# A nanobody against a bacterial C-type lysozyme inhibitor domain-containing protein

Target sequence: MSISMLTGMVIFASGTVAAKEAYDGKSNFICATQGVMACVDGAICSKGQARDFDMPDFMMVDFKGKVIRAFYDGDKEATSPIKYMESSGSQLILQGVENNHGWSLAVHRESGRMNVGVSGSEVSFSLFGACQVL

Starting nanobody, numbered sequentially along the chain: QVQLVESGGGLVQAGGSLRLSCAASGSTVSFHLMGWYRQAPGKQREVVATSWERGSTFYADSVKGRFTISRDNDKNTVDLQMNNLKPEDTADYYCRAIRFPFSGDELQYWGQGTQVTVSS

Backbone model:
């Protein structure tokens, strides 16, 4: 897995992004999962990579479609509707439900760092990583 | 219909070893999480070890270094190699399997249990 720390913020040096606030709730972005913590039974936790827990390696936020597009190991993909969006100071927060599990994505608007909490009655996941504006 | 069937339990002297095996019959899909739990008389059920489909594992502190969980995803089996057994390992051991479907409801199954007795 190339986690390359998404110093890929360096990939796009074009100047148009410099004049505009990133993660504005309008511009699509993609996030890469760099690590996952999975907990079962409230306290039994394991660390690993997204593929170790069948979590997505990448999540693209499609504001026009109002969905998150999740990309998994093995070229699998899926969508989940965005049910709620809020900007609160330094973060953009998106929330939804998939397979009876609640998910909440928070992206720091300046840095692009992100966390996803996935909540179920038997298992929870924390995904962390970084995003890049498309 | 999915059933989890445990085997390998029995009576063993302290310091000995046993290997528990659990097979999921009736399922055409693998499980994201499989694991072993145990319940001693008068105590609540507790986790022993768990294994995610892609190899991530967890062990209770009381068994670390003595027990090893392994699984074969093609056969839908999970095994527990128990070494250096102690009287406090005496319990009914239960297999558990969970799948979190991409759509639809999650699927959870428990086995009927297999007794492990460790004599001093």
């Amino acid at each position: 897995m190339s986690i390359s720390m998404l110093t890929g913020m360096v990939i796009f040096a074009s100047g148009t992004v410099a004049a505009k606030e990133a993660y504005d709730g309008k511009s699509n972005f993609i996030c890469a999962t760099q690590g996952v913590m999975a907990c079962v039974d409230g306290a039994i936790c394991s660390k690993g990579q997204a593929r170790d827990f069948d979590m997505p390696d990448f999540m693209m936020v499609d504001f026009k479609g109002k969905v998150i597009r999740a990309f998994y190991d093995g070229d699998k993909e899926a969508t989940s509707p965005i049910k709620y969006m809020e900007s609160s100071g330094s973060q953009l927060i998106l929330q939804g439900v998939e397979n009876n599990h609640g998910w909440s994505l928070a992206v720091h608007r300046e840095s692009g760092r992100m966390n996803v909490g996935v909540s179920g009655s038997e298992v929870s996941f924390s995904l962390f990583g970084a995003c890049q504006v498309l | 219909q999915v059933q989890l069937v445990e085997s390998g339990g029995g009576l063993v002297q302290a310091g000995g070893s046993l290997r528990l095996s659990c097979a999921a019959s009736g399922s055409t899909v693998s499980f994201h999480l499989m694991g072993w739990y145990r319940q001693a008389p008068g105590k609540q059920r507790e986790v022993v070890a768990t294994s995610w489909e892609r190899g991530s594992t967890f062990y209770a502190d009381s068994v670390k270094g003595r027990f090893t969980i392994s699984r074969d995803n093609d056969k839908n089996t999970v095994d527990l190699q128990m070494n250096n057994l102690k009287p406090e390992d005496t319990a009914d051991y239960y297999c558990r399997a969970i799948r979190f479907p991409f759509s639809g409801d999650e699927l959870q199954y428990w086995g009927q249990g297999t007794q492990v007795t460790v004599s001093s």

All structures and outcomes here come from computational prediction, and none has been measured.

## CDR3 and its contacts around target N99

Round 1 makes the swap P101D in the binder's CDR3, where the proline forms a backbone hydrogen bond with target N99. The variant ranks about level with the starting design, which remains the incumbent. The aspartate only grazes N99, while binder T50 gains contact with target I44 and binder W52 loses target F125. Proline seems dispensable in this setting.

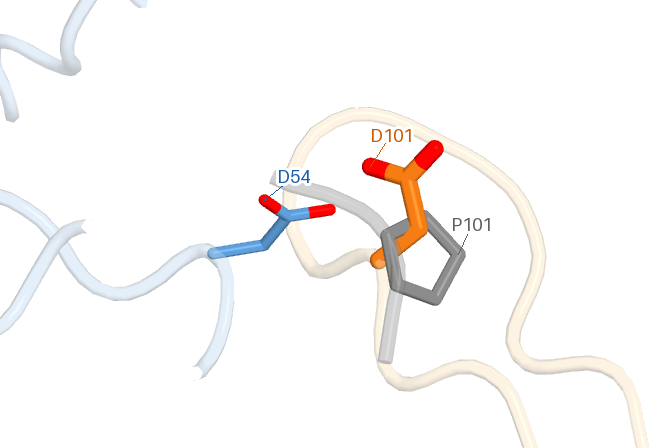
P101D near target D54, with the old binder laid onto the new pose, the old side chain gray, the new one orange and target residues blue. Dashes in these pictures mark polar contacts in a single prediction; the text counts only contacts that most of the models share.

Round 2 tries F102H. The binder's phenylalanine rests against target A78, and its backbone hydrogen-bonds to target N99. The predicted effect is negligible, and the incumbent stays. Histidine keeps only a faint contact with N99, suggesting that the lost interactions contribute little in the starting design.

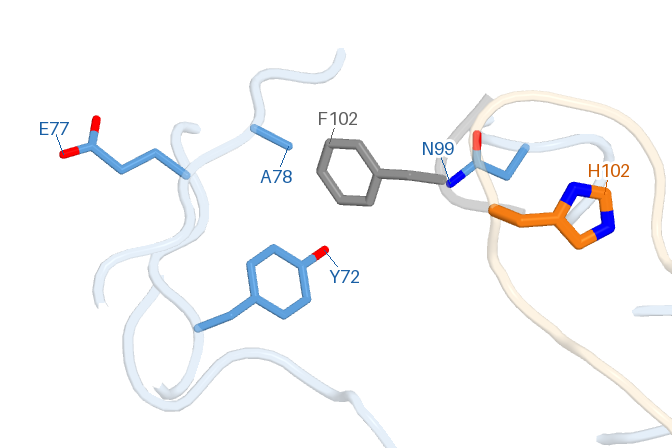
F102H with target Y72, E77, A78 and N99.

## The flanks and framework-facing side of the site

Round 3 combines F58V in CDR2 with E106I in CDR3. Binder F58 lies against target I44, and binder E106 just reaches target H101 and E122. The pair scores above the starting design and becomes the incumbent.

Both new side chains make light contact, V58 with target C45 and I106 with target E122 and V123. CDR2 also resettles: T50 meets target I44, W52 trades target F125 for S46, S56 leaves target F53, and R54 moves its salt bridge from target D73 to D52. Removing a negative charge near E122 may help, as may a smaller residue at 58, but neither swap is tested alone.

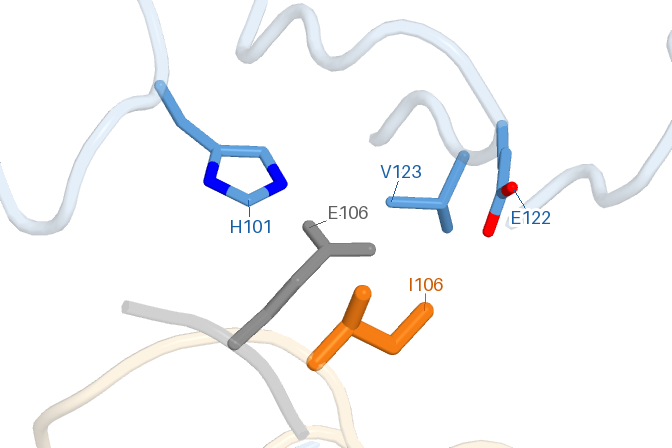
E106I with target H101, E122 and V123.

Round 4 tests R96Y at the base of CDR3, where the binder's arginine forms a salt bridge with target D41. The variant ranks far lower, and no reliable bound arrangement emerges. Tyrosine cannot supply a positive charge to the aspartate, so this ion pair probably helps anchor the nanobody.

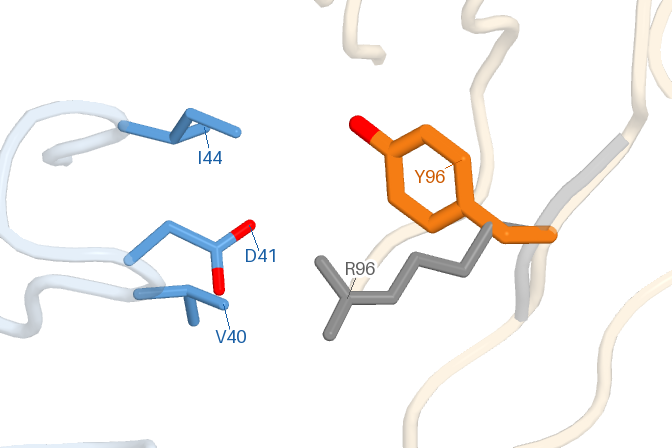
R96Y, laid onto the earlier design's pose, with target V40, D41 and I44.

## Side-chain size and shape in the binding loops

Round 5 introduces F102L. In the incumbent, binder F102 lies against target Y72 and retains its backbone hydrogen bond to target N99. The predicted effect is negative. Leucine preserves both contacts, although binder W52 loses target V40 and S46, and binder E53 approaches the like charge of target D54. A branched side chain may fit Y72 less well than a flat ring, but the local contacts alone do not explain the result.

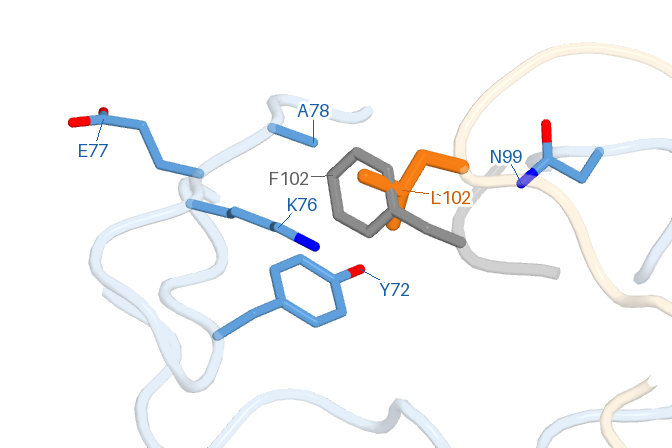
F102L with target Y72, K76, E77, A78 and N99.

In round 6 the swap is S56Y, at a CDR2 serine that makes a backbone hydrogen bond with target S46. This design scores far below the incumbent, and the model cannot place it with confidence. Tyrosine has the same backbone groups, so its bulk is the likelier problem where the loop runs close to the target strand.

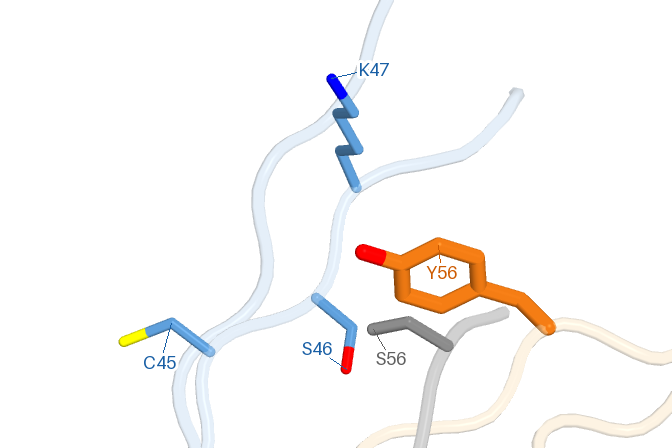
S56Y with target C45, S46 and K47.

Round 7 pairs H32N in CDR1 with F102T. Binder H32 sits against target F53 and D54, while binder F102 contacts target Y72 and N99. Together the swaps rank lower. The binder shifts position, with N32 hydrogen-bonding to D54 and T102 only brushing target E98 and N99. Binder T50 and W52 also lose packing along the target's strands. The removal of ring contacts could account for this, though the share of each swap is unknown.

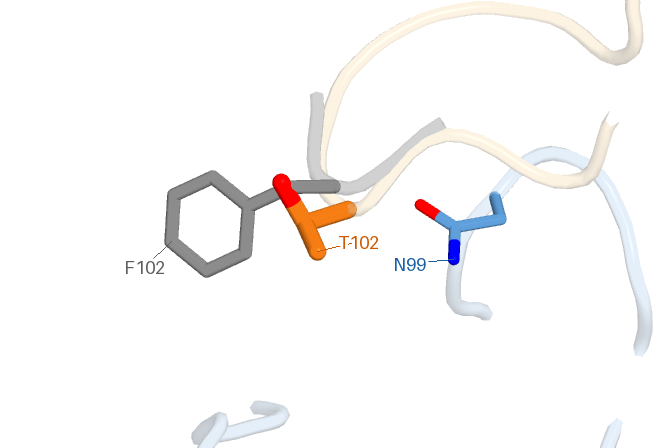
F102T near target N99, with the old binder laid onto the new pose.

Round 8 changes neighbouring binder residues through P101T and F102Y. The proline lightly touches target D54, and the phenylalanine has its contacts with target Y72 and N99. The predicted effect is strongly negative, leaving no dependable pose. Threonine may loosen the loop, or the tyrosine hydroxyl may lack room. Since P101D was tolerated in the starting design, the loss of proline is not an obvious explanation by itself.

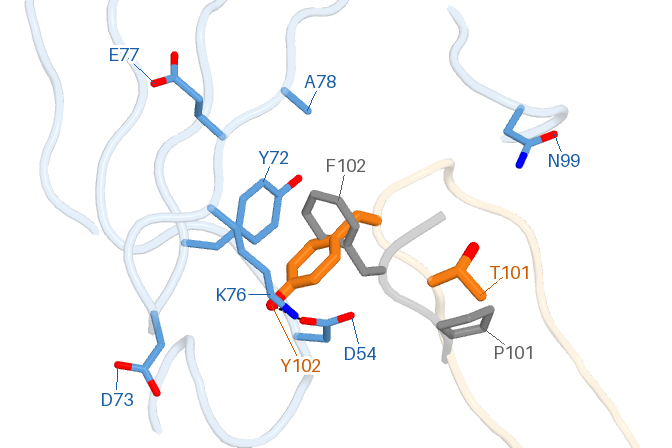
F102Y and P101T with target D54, Y72, D73, K76, E77, A78 and N99.

## The hydrophobic face and its rim

Round 9 makes the swap W52F in CDR2, where the binder's tryptophan spreads across target A38, V40, S46 and F53. The variant ranks far below the incumbent and yields no trustworthy model of the complex. Phenylalanine is also aromatic, but its single ring is probably too small to cover this broad, mostly nonpolar patch.

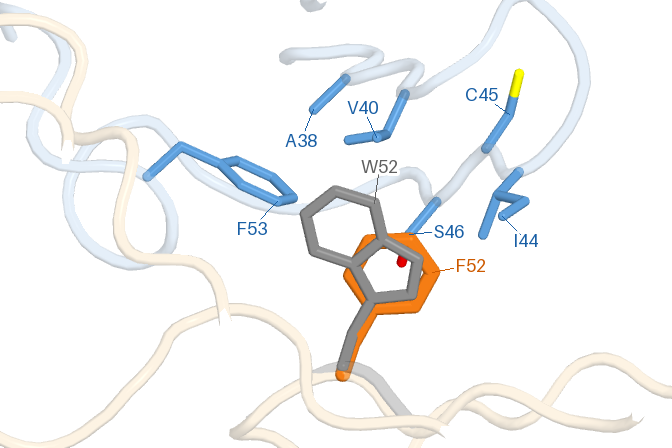
W52F, laid onto the earlier design's pose, with target A38, V40, I44, C45, S46 and F53.

Round 10 returns to F102H, now in a binder carrying V58 and I106, whose F102 leans on target Y72 and bonds through its backbone to target N99. This time the swap scores below the incumbent. Histidine keeps the hydrogen bond but loses Y72, and the salt bridge between binder R99 and target D54 disappears. The contrast with round 2 suggests that phenylalanine matters more once it rests against Y72.

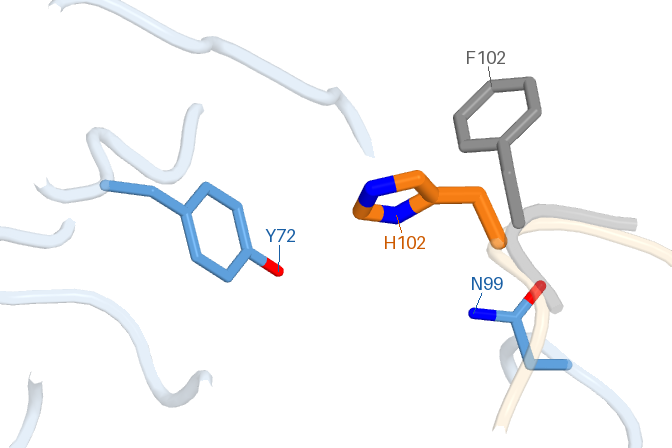
F102H with target Y72 and N99, the old binder laid onto the new pose.

Round 11 examines F100Y in CDR3. The binder's phenylalanine nestles among target V40, V123 and F125. With the added hydroxyl, the design ranks lower. Tyrosine retains only V123 from this group, and binder R99 again loses its salt bridge to target D54. A polar tip probably keeps the ring from settling into these hydrophobic surroundings.

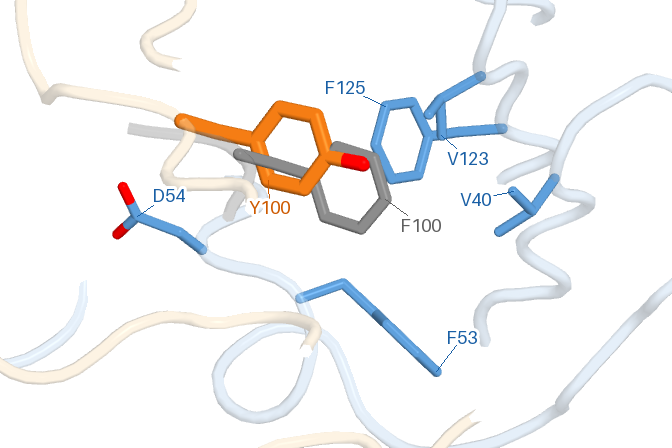
F100Y with target V40, F53, D54, V123 and F125.

Round 12 tries F100K, replacing the same ring that contacts target V40, V123 and F125. The predicted effect is negative. The pose shifts, and the lysine turns to form a salt bridge with target D54, while binder R99 loses its own. The new ion pair apparently does not make up for leaving the hydrophobic cluster. Both variants point to a preference for a nonpolar side chain at 100.

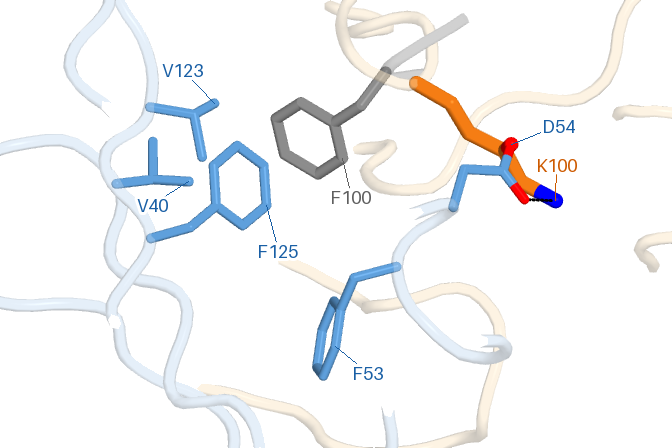
F100K with target V40, F53, D54, V123 and F125.

## Charged and polar edges of the interface

Round 13 introduces R54I in CDR2. The binder's arginine lies against target D52 and forms a salt bridge with it, but also comes close to the positively charged target R51. The variant scores far above the incumbent and takes its place. Isoleucine still packs against D52, and binder D105 gains packing with target N100. Relief of the repulsion from R51, together with a less flexible side chain, plausibly outweighs the lost salt bridge.

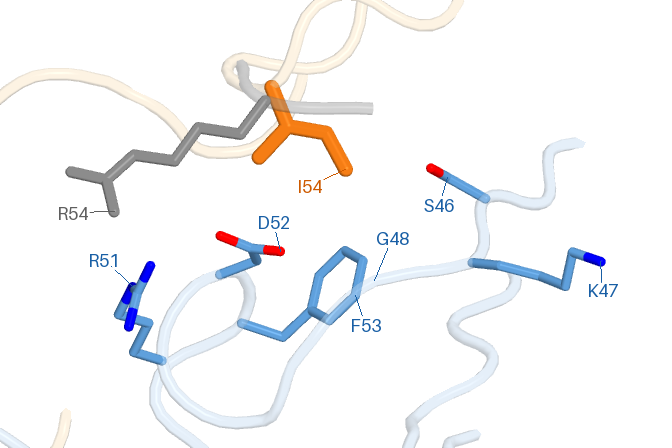
R54I with target S46, K47, G48, R51, D52 and F53.

Round 14 tests H32N alone, at a binder histidine that rests on target F53. The design ranks lower, so H32 is kept. As in round 7, asparagine hydrogen-bonds to target D54, and here it gives up F53. Ring packing appears to be worth more than the polar contact that replaces it.

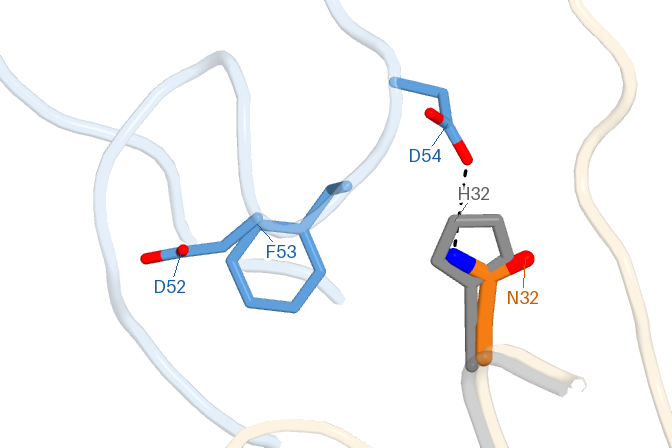
H32N with target D52, F53 and D54.

Round 15 makes the swap S103N in CDR3, where the binder's serine has only a glancing contact with target N99. The predicted effect is positive, and the variant becomes the incumbent. Asparagine touches N99 just as lightly, and binder G104 loses a backbone hydrogen bond to it. The contacts do not explain the gain.

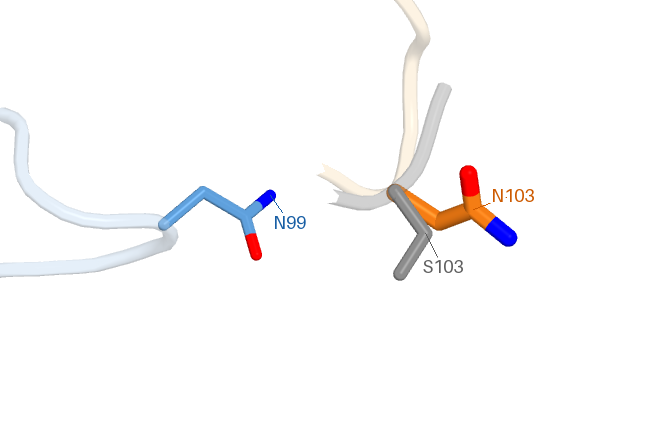
S103N with target N99.

## What the target favors

The best design carries F58V, E106I, R54I and S103N. It ranks far higher than the starting nanobody, and its interface is predicted with confidence.

Its sequence: QVQLVESGGGLVQAGGSLRLSCAASGSTVSFHLMGWYRQAPGKQREVVATSWEIGSTVYADSVKGRFTISRDNDKNTVDLQMNNLKPEDTADYYCRAIRFPFNGDILQYWGQGTQVTVSS

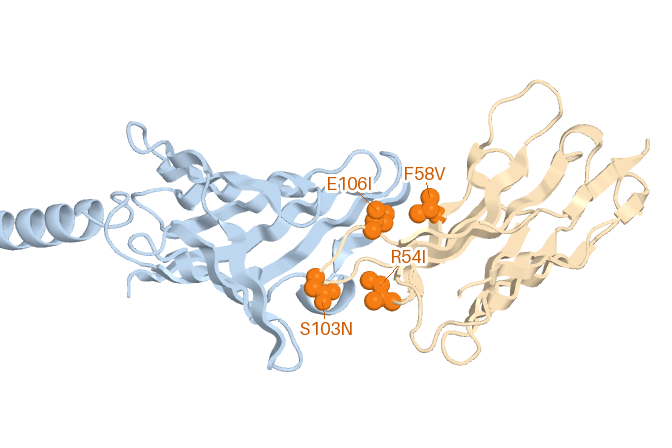
The whole final complex, with the target pale blue, the binder pale orange and the side chains that differ from the start as orange spheres.

The predictions favor broad nonpolar coverage of the target's strands. Binder W52 supplies a large ring over target A38, V40, I44 and F53, supported by binder L33, T50 and V58. Binder F100 suits the target cluster of V40, V123 and F125, binder F102 suits target Y72, and binder H32 provides a ring against target F53.

Charge is favored selectively. Binder R96 pairs with target D41, which also hydrogen-bonds to binder Y37, and binder R99 pairs with target D54, although neither Y37 nor R99 is varied. Near target R51, isoleucine at binder position 54 is much preferred to arginine. V58 and I106 are supported only as a pair, and N103 is favored for no evident reason.

The predictions argue against shrinking binder W52, putting a bulky residue at 56, removing the charge at 96 or adding polarity at 100. They also discourage replacing H32 with asparagine, or replacing F102 once it meets target Y72. On this surface, a new hydrogen bond or salt bridge is not expected to repay the loss of well-fitted ring packing.